# Mutations at the interface of a minibinder with YtcD

The target was YtcD, a putative helix-turn-helix transcriptional regulator, possibly represented here by a single domain.

Target sequence: MQADPFNRNCGSRKVLDRIGDRWSVLVVLTLAGGDKRYGELAERVDGISQKMLTQTLRGLERDGIVTRTVHASVPPRVDYALTDLGRSLLDLVAGLEAWATTHLVEVEAARARYDARG

Starting sequence of the 81-residue helical binder: SSDEEAAKKIKIIAEIYKALAKKVKDEKLKKGLKNASKSLMKIRKALMEGDDEKVDKLIDEYRAKASSAVLIISYVIKQQL

A model of the two together, with the target as the first chain:
């Protein structure tokens, strides 16, 4: 009950809202290919503004999906990477995509039958 | 925070550059060390402000501007830290 995603006051609902955010999903998918600098993310996520990317990264970091590491080398480097939690989210998205692909014809047929009842 | 710890390390390196610049007689290297120190302090400030776009841009600018001599000195300093 307390971990109920249909309850607006439940923390798991906030996690599901993250999955519905286009920019969050695109950043996570981009990081699946390896750690990235800010500029690499900005280039790879077509159409994202600096403001949107910064806000998205902060939200993902706050939720524990992305980790930000500052390497105080010379020259320094700031990297973003998926956490283990972030990779589990990617697995969920990939599973959903796989399900949709596998069952698309079936779903479309069911939709057609429903719509024919009129 | 990890940003505060990284900012401390960057400040130490910038201060070492500034101190070395005072002792170096070659004016080109002295200027390079002073410029590197200033660049690192700008990066530190951007880190403390949470401005990751500016941090990334400033790091690229630092890398593009640093002379081979400054990079060699940076490597030696890092080995001592």
């Amino acid at each position: 009950m307390q971990a109920d995603p249909f309850n607006r006051n439940c923390g798991s609902r906030k996690v599901l809202d993250r999955i519905g955010d286009r920019w969050s999903v695109l950043v996570v998918l981009t990081l699946a290919g390896g750690d990235k600098r800010y500029g690499e993310l900005a280039e790879r996520v077509d159409g994202i503004s600096q403001k949107m990317l910064t806000q998205t990264l902060r939200g993902l970091e706050r939720d524990g999906i992305v980790t930000r590491t500052v390497h105080a080398s010379v020259p320094p480097r700031v990297d973003y990477a998926l956490t283990d939690l972030g990779r589990s989210l990617l697995d969920l998205v990939a599973g959903l995509e796989a399900w949709a692909t596998t069952h698309l014809v079936e779903v479309e047929a069911a939709r057609a039958r429903y719509d024919a009842r009129g | 925070s990890s940003d505060e710890e990284a900012a401390k390390k960057i400040k130490i390196i910038a201060e070492i550059y500034k101190a070395l610049a005072k002792k170096v007689k070659d004016e080109k290297l002295k200027k390079g060390l002073k410029n590197a120190s200033k660049s690192l302090m700008k990066i530190r400030k951007a880190l403390m402000e949470g401005d990751d776009e500016k941090v990334d841009k400033l790091i690229d600018e630092y890398r593009a501007k640093a002379s081979s001599a400054v990079l060699i000195i940076s490597y030696v300093i890092k080995q001592q830290l």

The target site comprised a loop running from H71 to R77, the strand residues R68, V70, V78 and Y80, the loop residue R37, and the helical residues Y38, G39, Q50 and R58. All structures and outcomes were computed, and none was confirmed by experiment. Each mutant was compared with the parent sequence, the best design at that point, and replaced it only if predicted to bind better.

## Contacts with P76 and R37

Carrying I to L at position 10 and E to R at position 49, the binder was predicted to interact with the target about as strongly as the parent sequence did. In helix 1, I10 had grazed target A72 and P76, whereas L10 packed against P76. Position 49 made no stable contact with either charge.

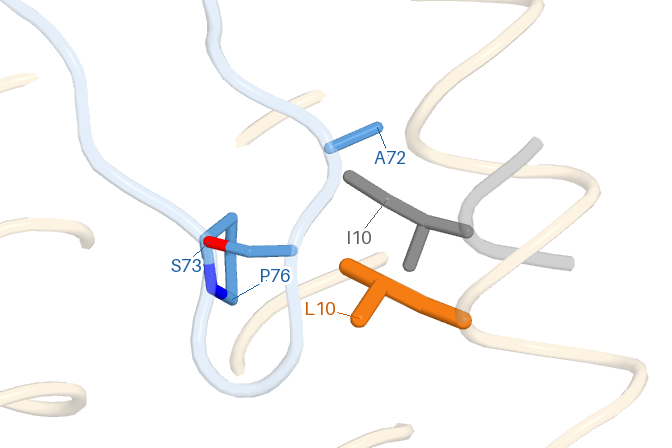
I to L at position 10 near target A72, S73 and P76, with the old side chain gray, the new one orange and target residues blue. Each close-up shows one of several predicted models, with close polar atoms joined by dashes; a bond that most other predictions lack is treated as absent in the text.

The mutant with D to N at position 51 and D to E at position 60 matched the parent sequence in predicted binding. Loop position 51 lost a marginal contact with target Q50. In helix 3, the longer E60 preserved the salt bridge to target R37, suggesting that either acid could serve.

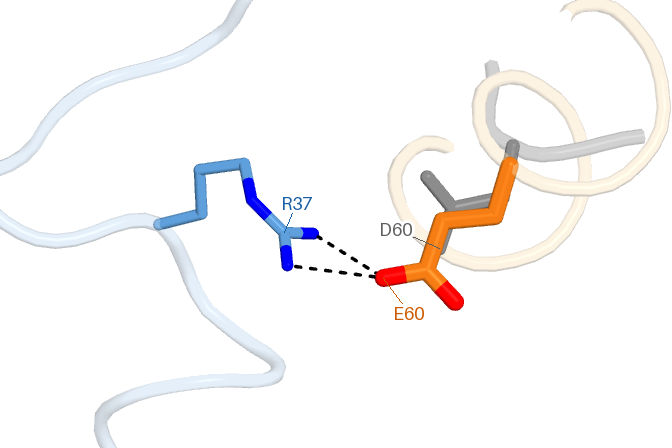
D to E at position 60 beside target R37.

Y to W at position 62 and R to E at position 63 were together predicted to benefit binding, and both were kept. W62 lay against target V74 and P75, as the tyrosine had. R63 had placed a positive charge near target R37, whereas E63 formed a salt bridge with it and still touched P75. Binder D56 also gained a backbone hydrogen bond with R37. Replacing repulsion with attraction was a plausible cause, although the larger ring may have contributed.

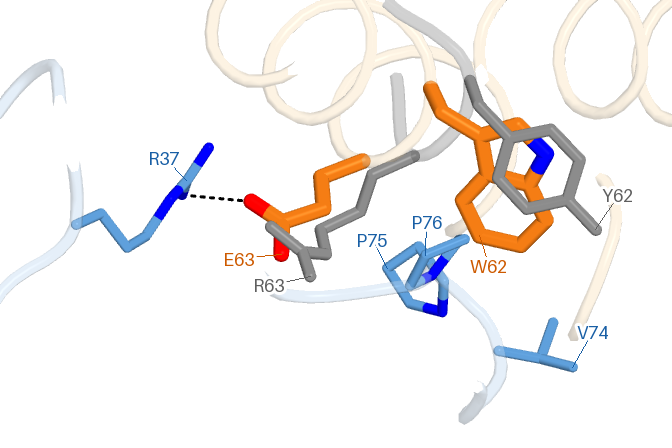
Y to W at position 62 and R to E at position 63, with target R37, V74, P75 and P76.

With I to T at position 10 and I to S at position 59, the computed binding outlook was positive, and this mutant became the parent sequence. T10 only brushed target P76. Position 59, in helix 3, exchanged packing against target R37 and P76 for packing against P75 and a hydrogen bond to the P76 backbone. Binder A6 shifted from target V70 to A72, and binder L40 from P76 to V74, so the smaller side chains may have let the loop settle differently.

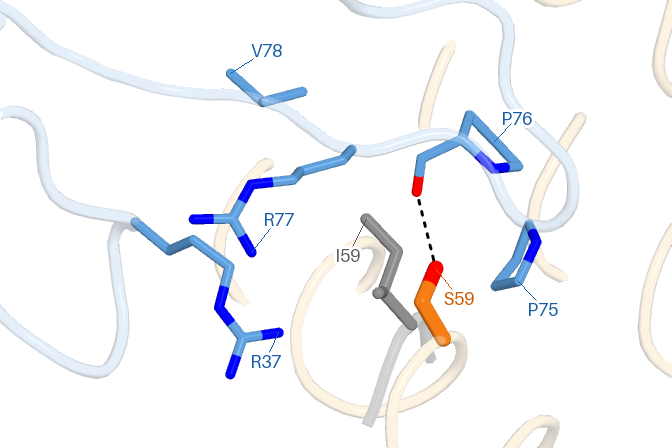
I to S at position 59, with target R37 and P75 through V78.

## The strands and the V74 loop

I to F at position 43 and D to H at position 52 made the binder less sticky toward the target in the prediction. In helix 2, F43 packed against target P76 as I43 had. H52, in helix 3, hydrogen-bonded to target R68 but lacked the aspartate's salt bridge to it and hydrogen bond to Y80. Losing that charge probably mattered, though a cost from the bulkier F43 could not be excluded.

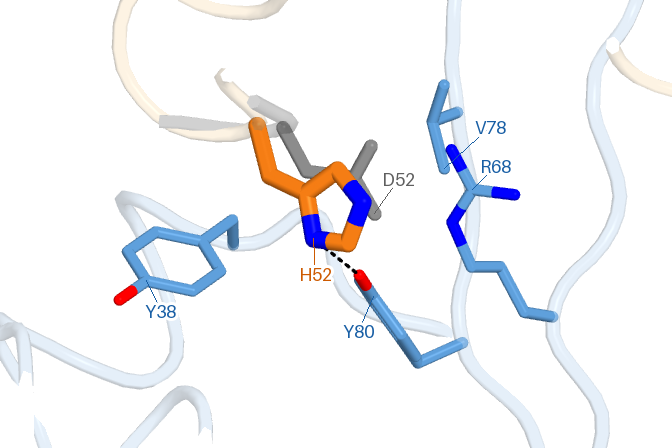
D to H at position 52 among target Y38, R68, V78 and Y80.

Carrying I to V at position 13 and K to E at position 38, the binder equalled the parent sequence in modelled binding strength. The shorter V13 still reached target V74, and binder position 38 had no persistent contact before or after.

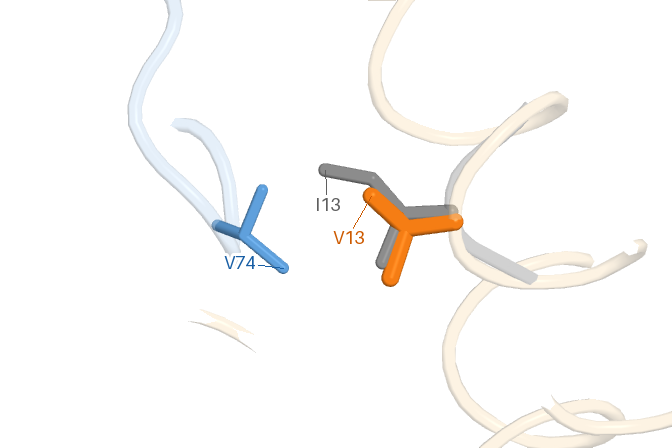
I to V at position 13 beside target V74.

The mutant with S to N at position 2 and K to E at position 78 was expected to perform like the parent sequence. N2 rested on target V70, which the serine had scarcely reached. In helix 4, position 78 moved from target V74 to S73, and neither charge formed a salt bridge.

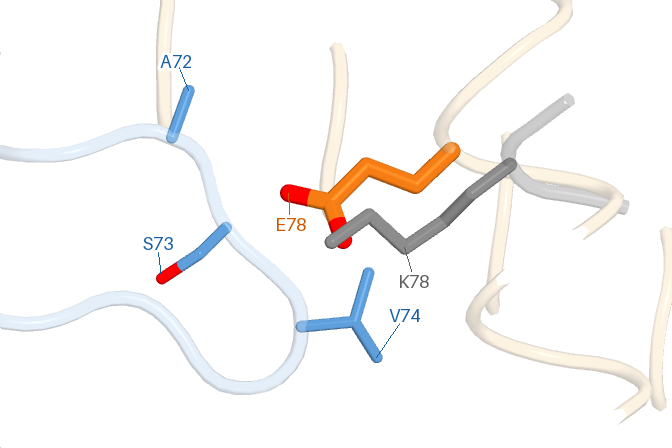
K to E at position 78 near target A72, S73 and V74.

## Helix 3 and its neighbours

For predicted binding, S to L at position 59 with D to S at position 60 was beneficial, and both were carried forward. L59 gave up the hydrogen bond to the target P76 backbone but packed against R37, P75 and R77. S60 replaced a salt bridge to R37 with a hydrogen bond. Leucine can lie against proline rings and the aliphatic stems of arginines, which may have outweighed the lost polar interactions, particularly as binder E63 still paired with R37.

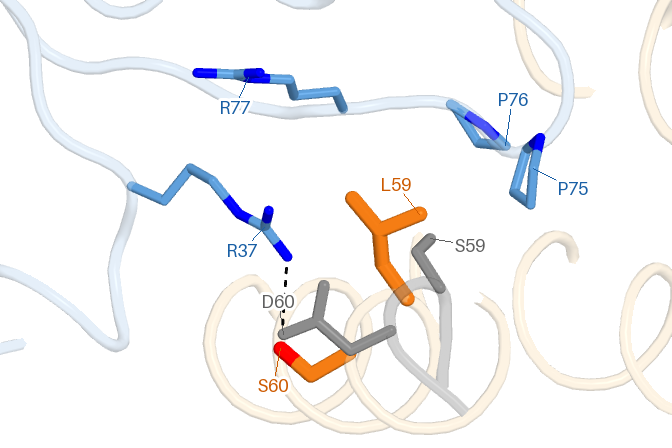
S to L at position 59 and D to S at position 60, with target R37, P75, P76 and R77.

For T to V at position 10 and E to R at position 63, the computed outlook was strongly negative, and the mutant was discarded. T10 had packed against target P76 and E63 had paired with R37, but the mutant could not be placed reliably on the target, so its contacts were unknown. Restoring a positive charge near R37 was a likely liability. However, the starting design had accommodated R63, so V10 or the intervening mutations may also have mattered.

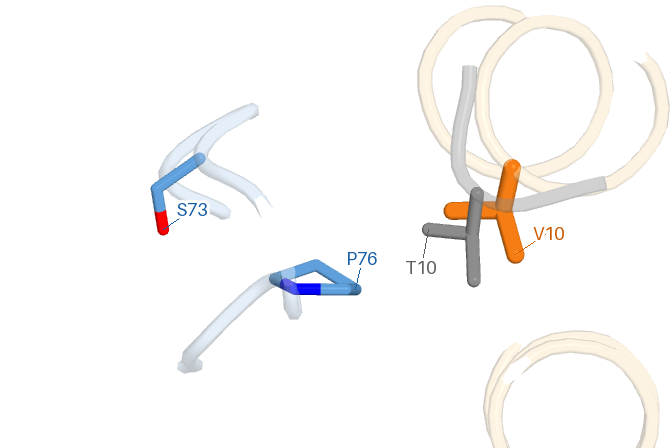
T to V at position 10 near target S73 and P76.

L to I at position 47 and D to S at position 52 rendered the modelled binder far less sticky. I47, in helix 2, retained contact with target V70 and P76. S52 hydrogen-bonded to target R68 and Y80 but could not form the salt bridge, and binder K9 and L40 lost contact with the target loop. As with histidine, hydrogen bonding seemed a poor substitute for the charge at position 52, although neither replacement was tested alone.

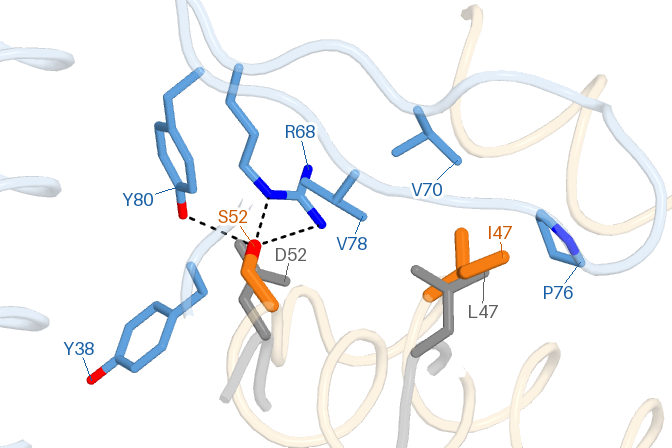
L to I at position 47 and D to S at position 52, with target Y38, R68, V70, P76, V78 and Y80.

## Helix 4 and the periphery

Carrying Y to L at position 17 and S to V at position 74, the binder was predicted to interact more strongly, and it became the parent sequence. Neither old residue had a stable target contact by this stage, and L17 made none. The binder's new V74, in helix 4, packed against the target's own V74, and binder K78 gained contact with target S73, while binder A6 and K9 lost contacts with A72. The added nonpolar packing was the most evident explanation, though an indirect effect of L17 remained possible.

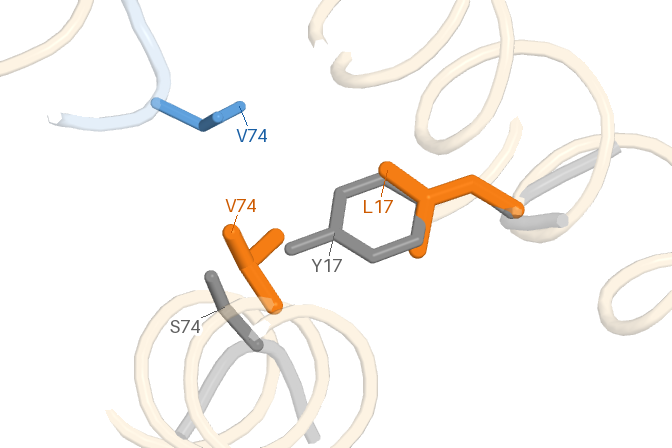
Y to L at position 17 and S to V at position 74 of the binder, with target V74.

The mutant with I to M at position 72 and Q to A at position 80 matched the parent sequence in predicted affinity. Neither of these helix 4 positions engaged the target before or after mutation.

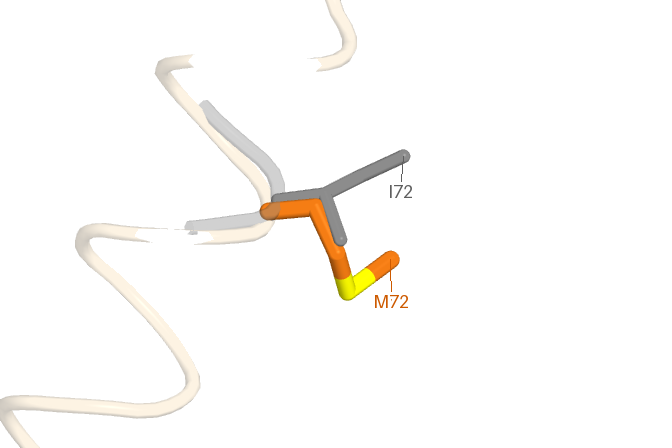
I to M at position 72, with no target residue close enough to be drawn.

K to E at position 38, this time with L to K at position 58, was neutral for computed binding. Both binder positions lacked stable target contacts, consistent with their tolerance of altered charge.

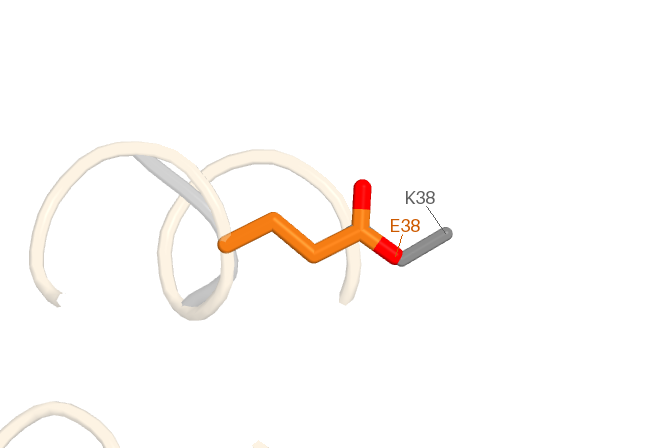
K to E at position 38, with no target residue within drawing range.

For E to K at position 61 and I to M at position 72, the predicted outlook was neutral. Although binder position 61 lay between interface residues of helix 3, it had no lasting target contact with either side chain, and neither did position 72.

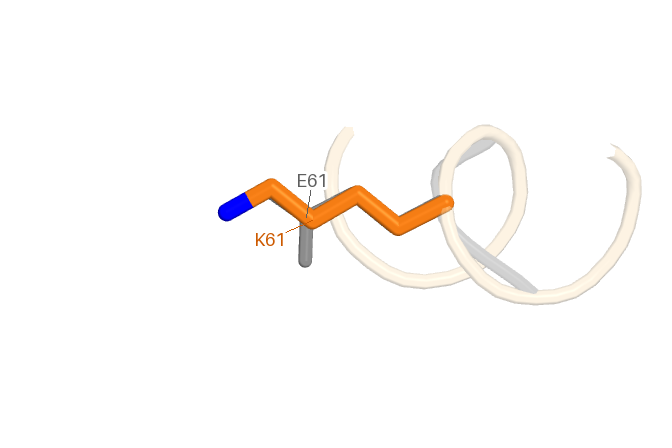
E to K at position 61, with no target residue near enough to show.

## Helices 1 and 3 at the proline pair, and outlying positions

T to E at position 10 and L to F at position 59 made the binder far less sticky in the model, and the mutant was rejected. E10 still packed against target P76, and F59 kept the leucine's partners while adding P76, so the contacts did not explain the loss. A charge against proline or an oversized ring could have been responsible.

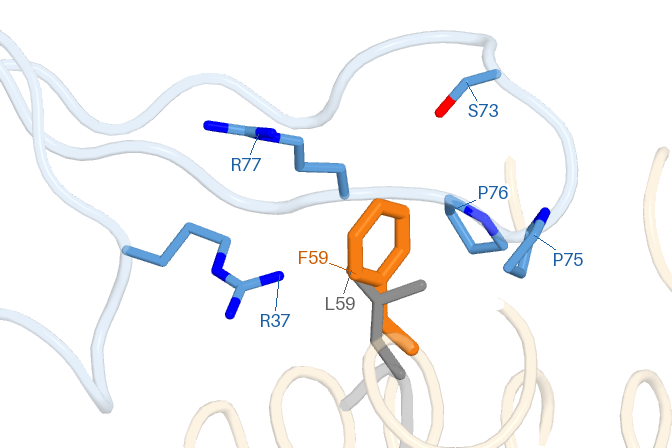
L to F at position 59, with target R37, S73, P75, P76 and R77.

Carrying E to D at position 4 and S to T at position 68, the binder was expected to bind as well as the parent sequence. These conservative mutations, in helices 1 and 4, involved no stable target contacts.

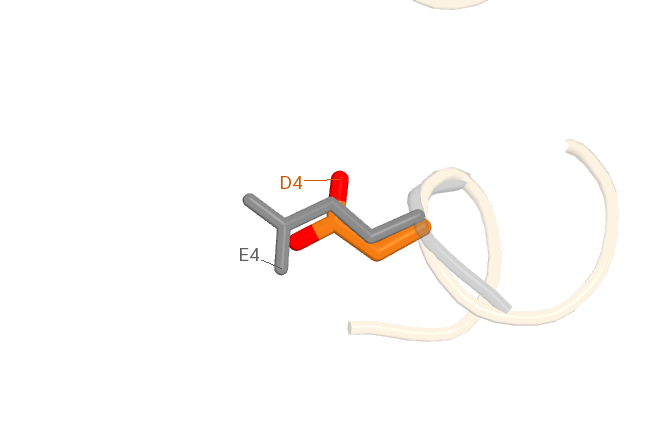
E to D at position 4, with no target residue close enough to be drawn.

## The overall interface

The best design differed from the start at T10, L17, L59, S60, W62, E63 and V74. It was predicted to bind far better than the starting design, with a confidently modelled interface.

Final sequence: SSDEEAAKKTKIIAEILKALAKKVKDEKLKKGLKNASKSLMKIRKALMEGDDEKVDKLLSEWEAKASSAVLIIVYVIKQQL

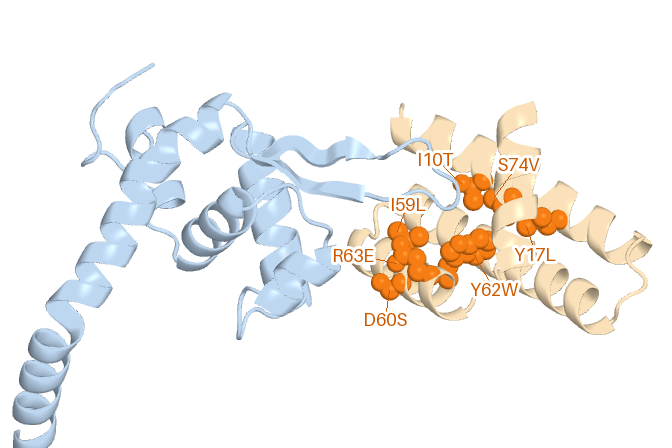
The final complex, with the target pale blue, the binder pale orange and side chains differing from the start as orange spheres.

The predictions favored acidic binder residues opposite the target's arginines: D3 and D52 at R68, and D56 and E63 at R37, where serine sufficed at position 60. They also favored largely nonpolar cover for target V74, P75 and P76, supplied by binder I13, L40, I43, L47, L59, W62 and V74, with a small, uncharged threonine at position 10. Mutations away from the interface made little predicted difference. Because mutations came in pairs, individual effects remained inferences, but the predictions argued against removing the charge at position 52, placing arginine at position 63, or combining glutamate at position 10 with phenylalanine at position 59.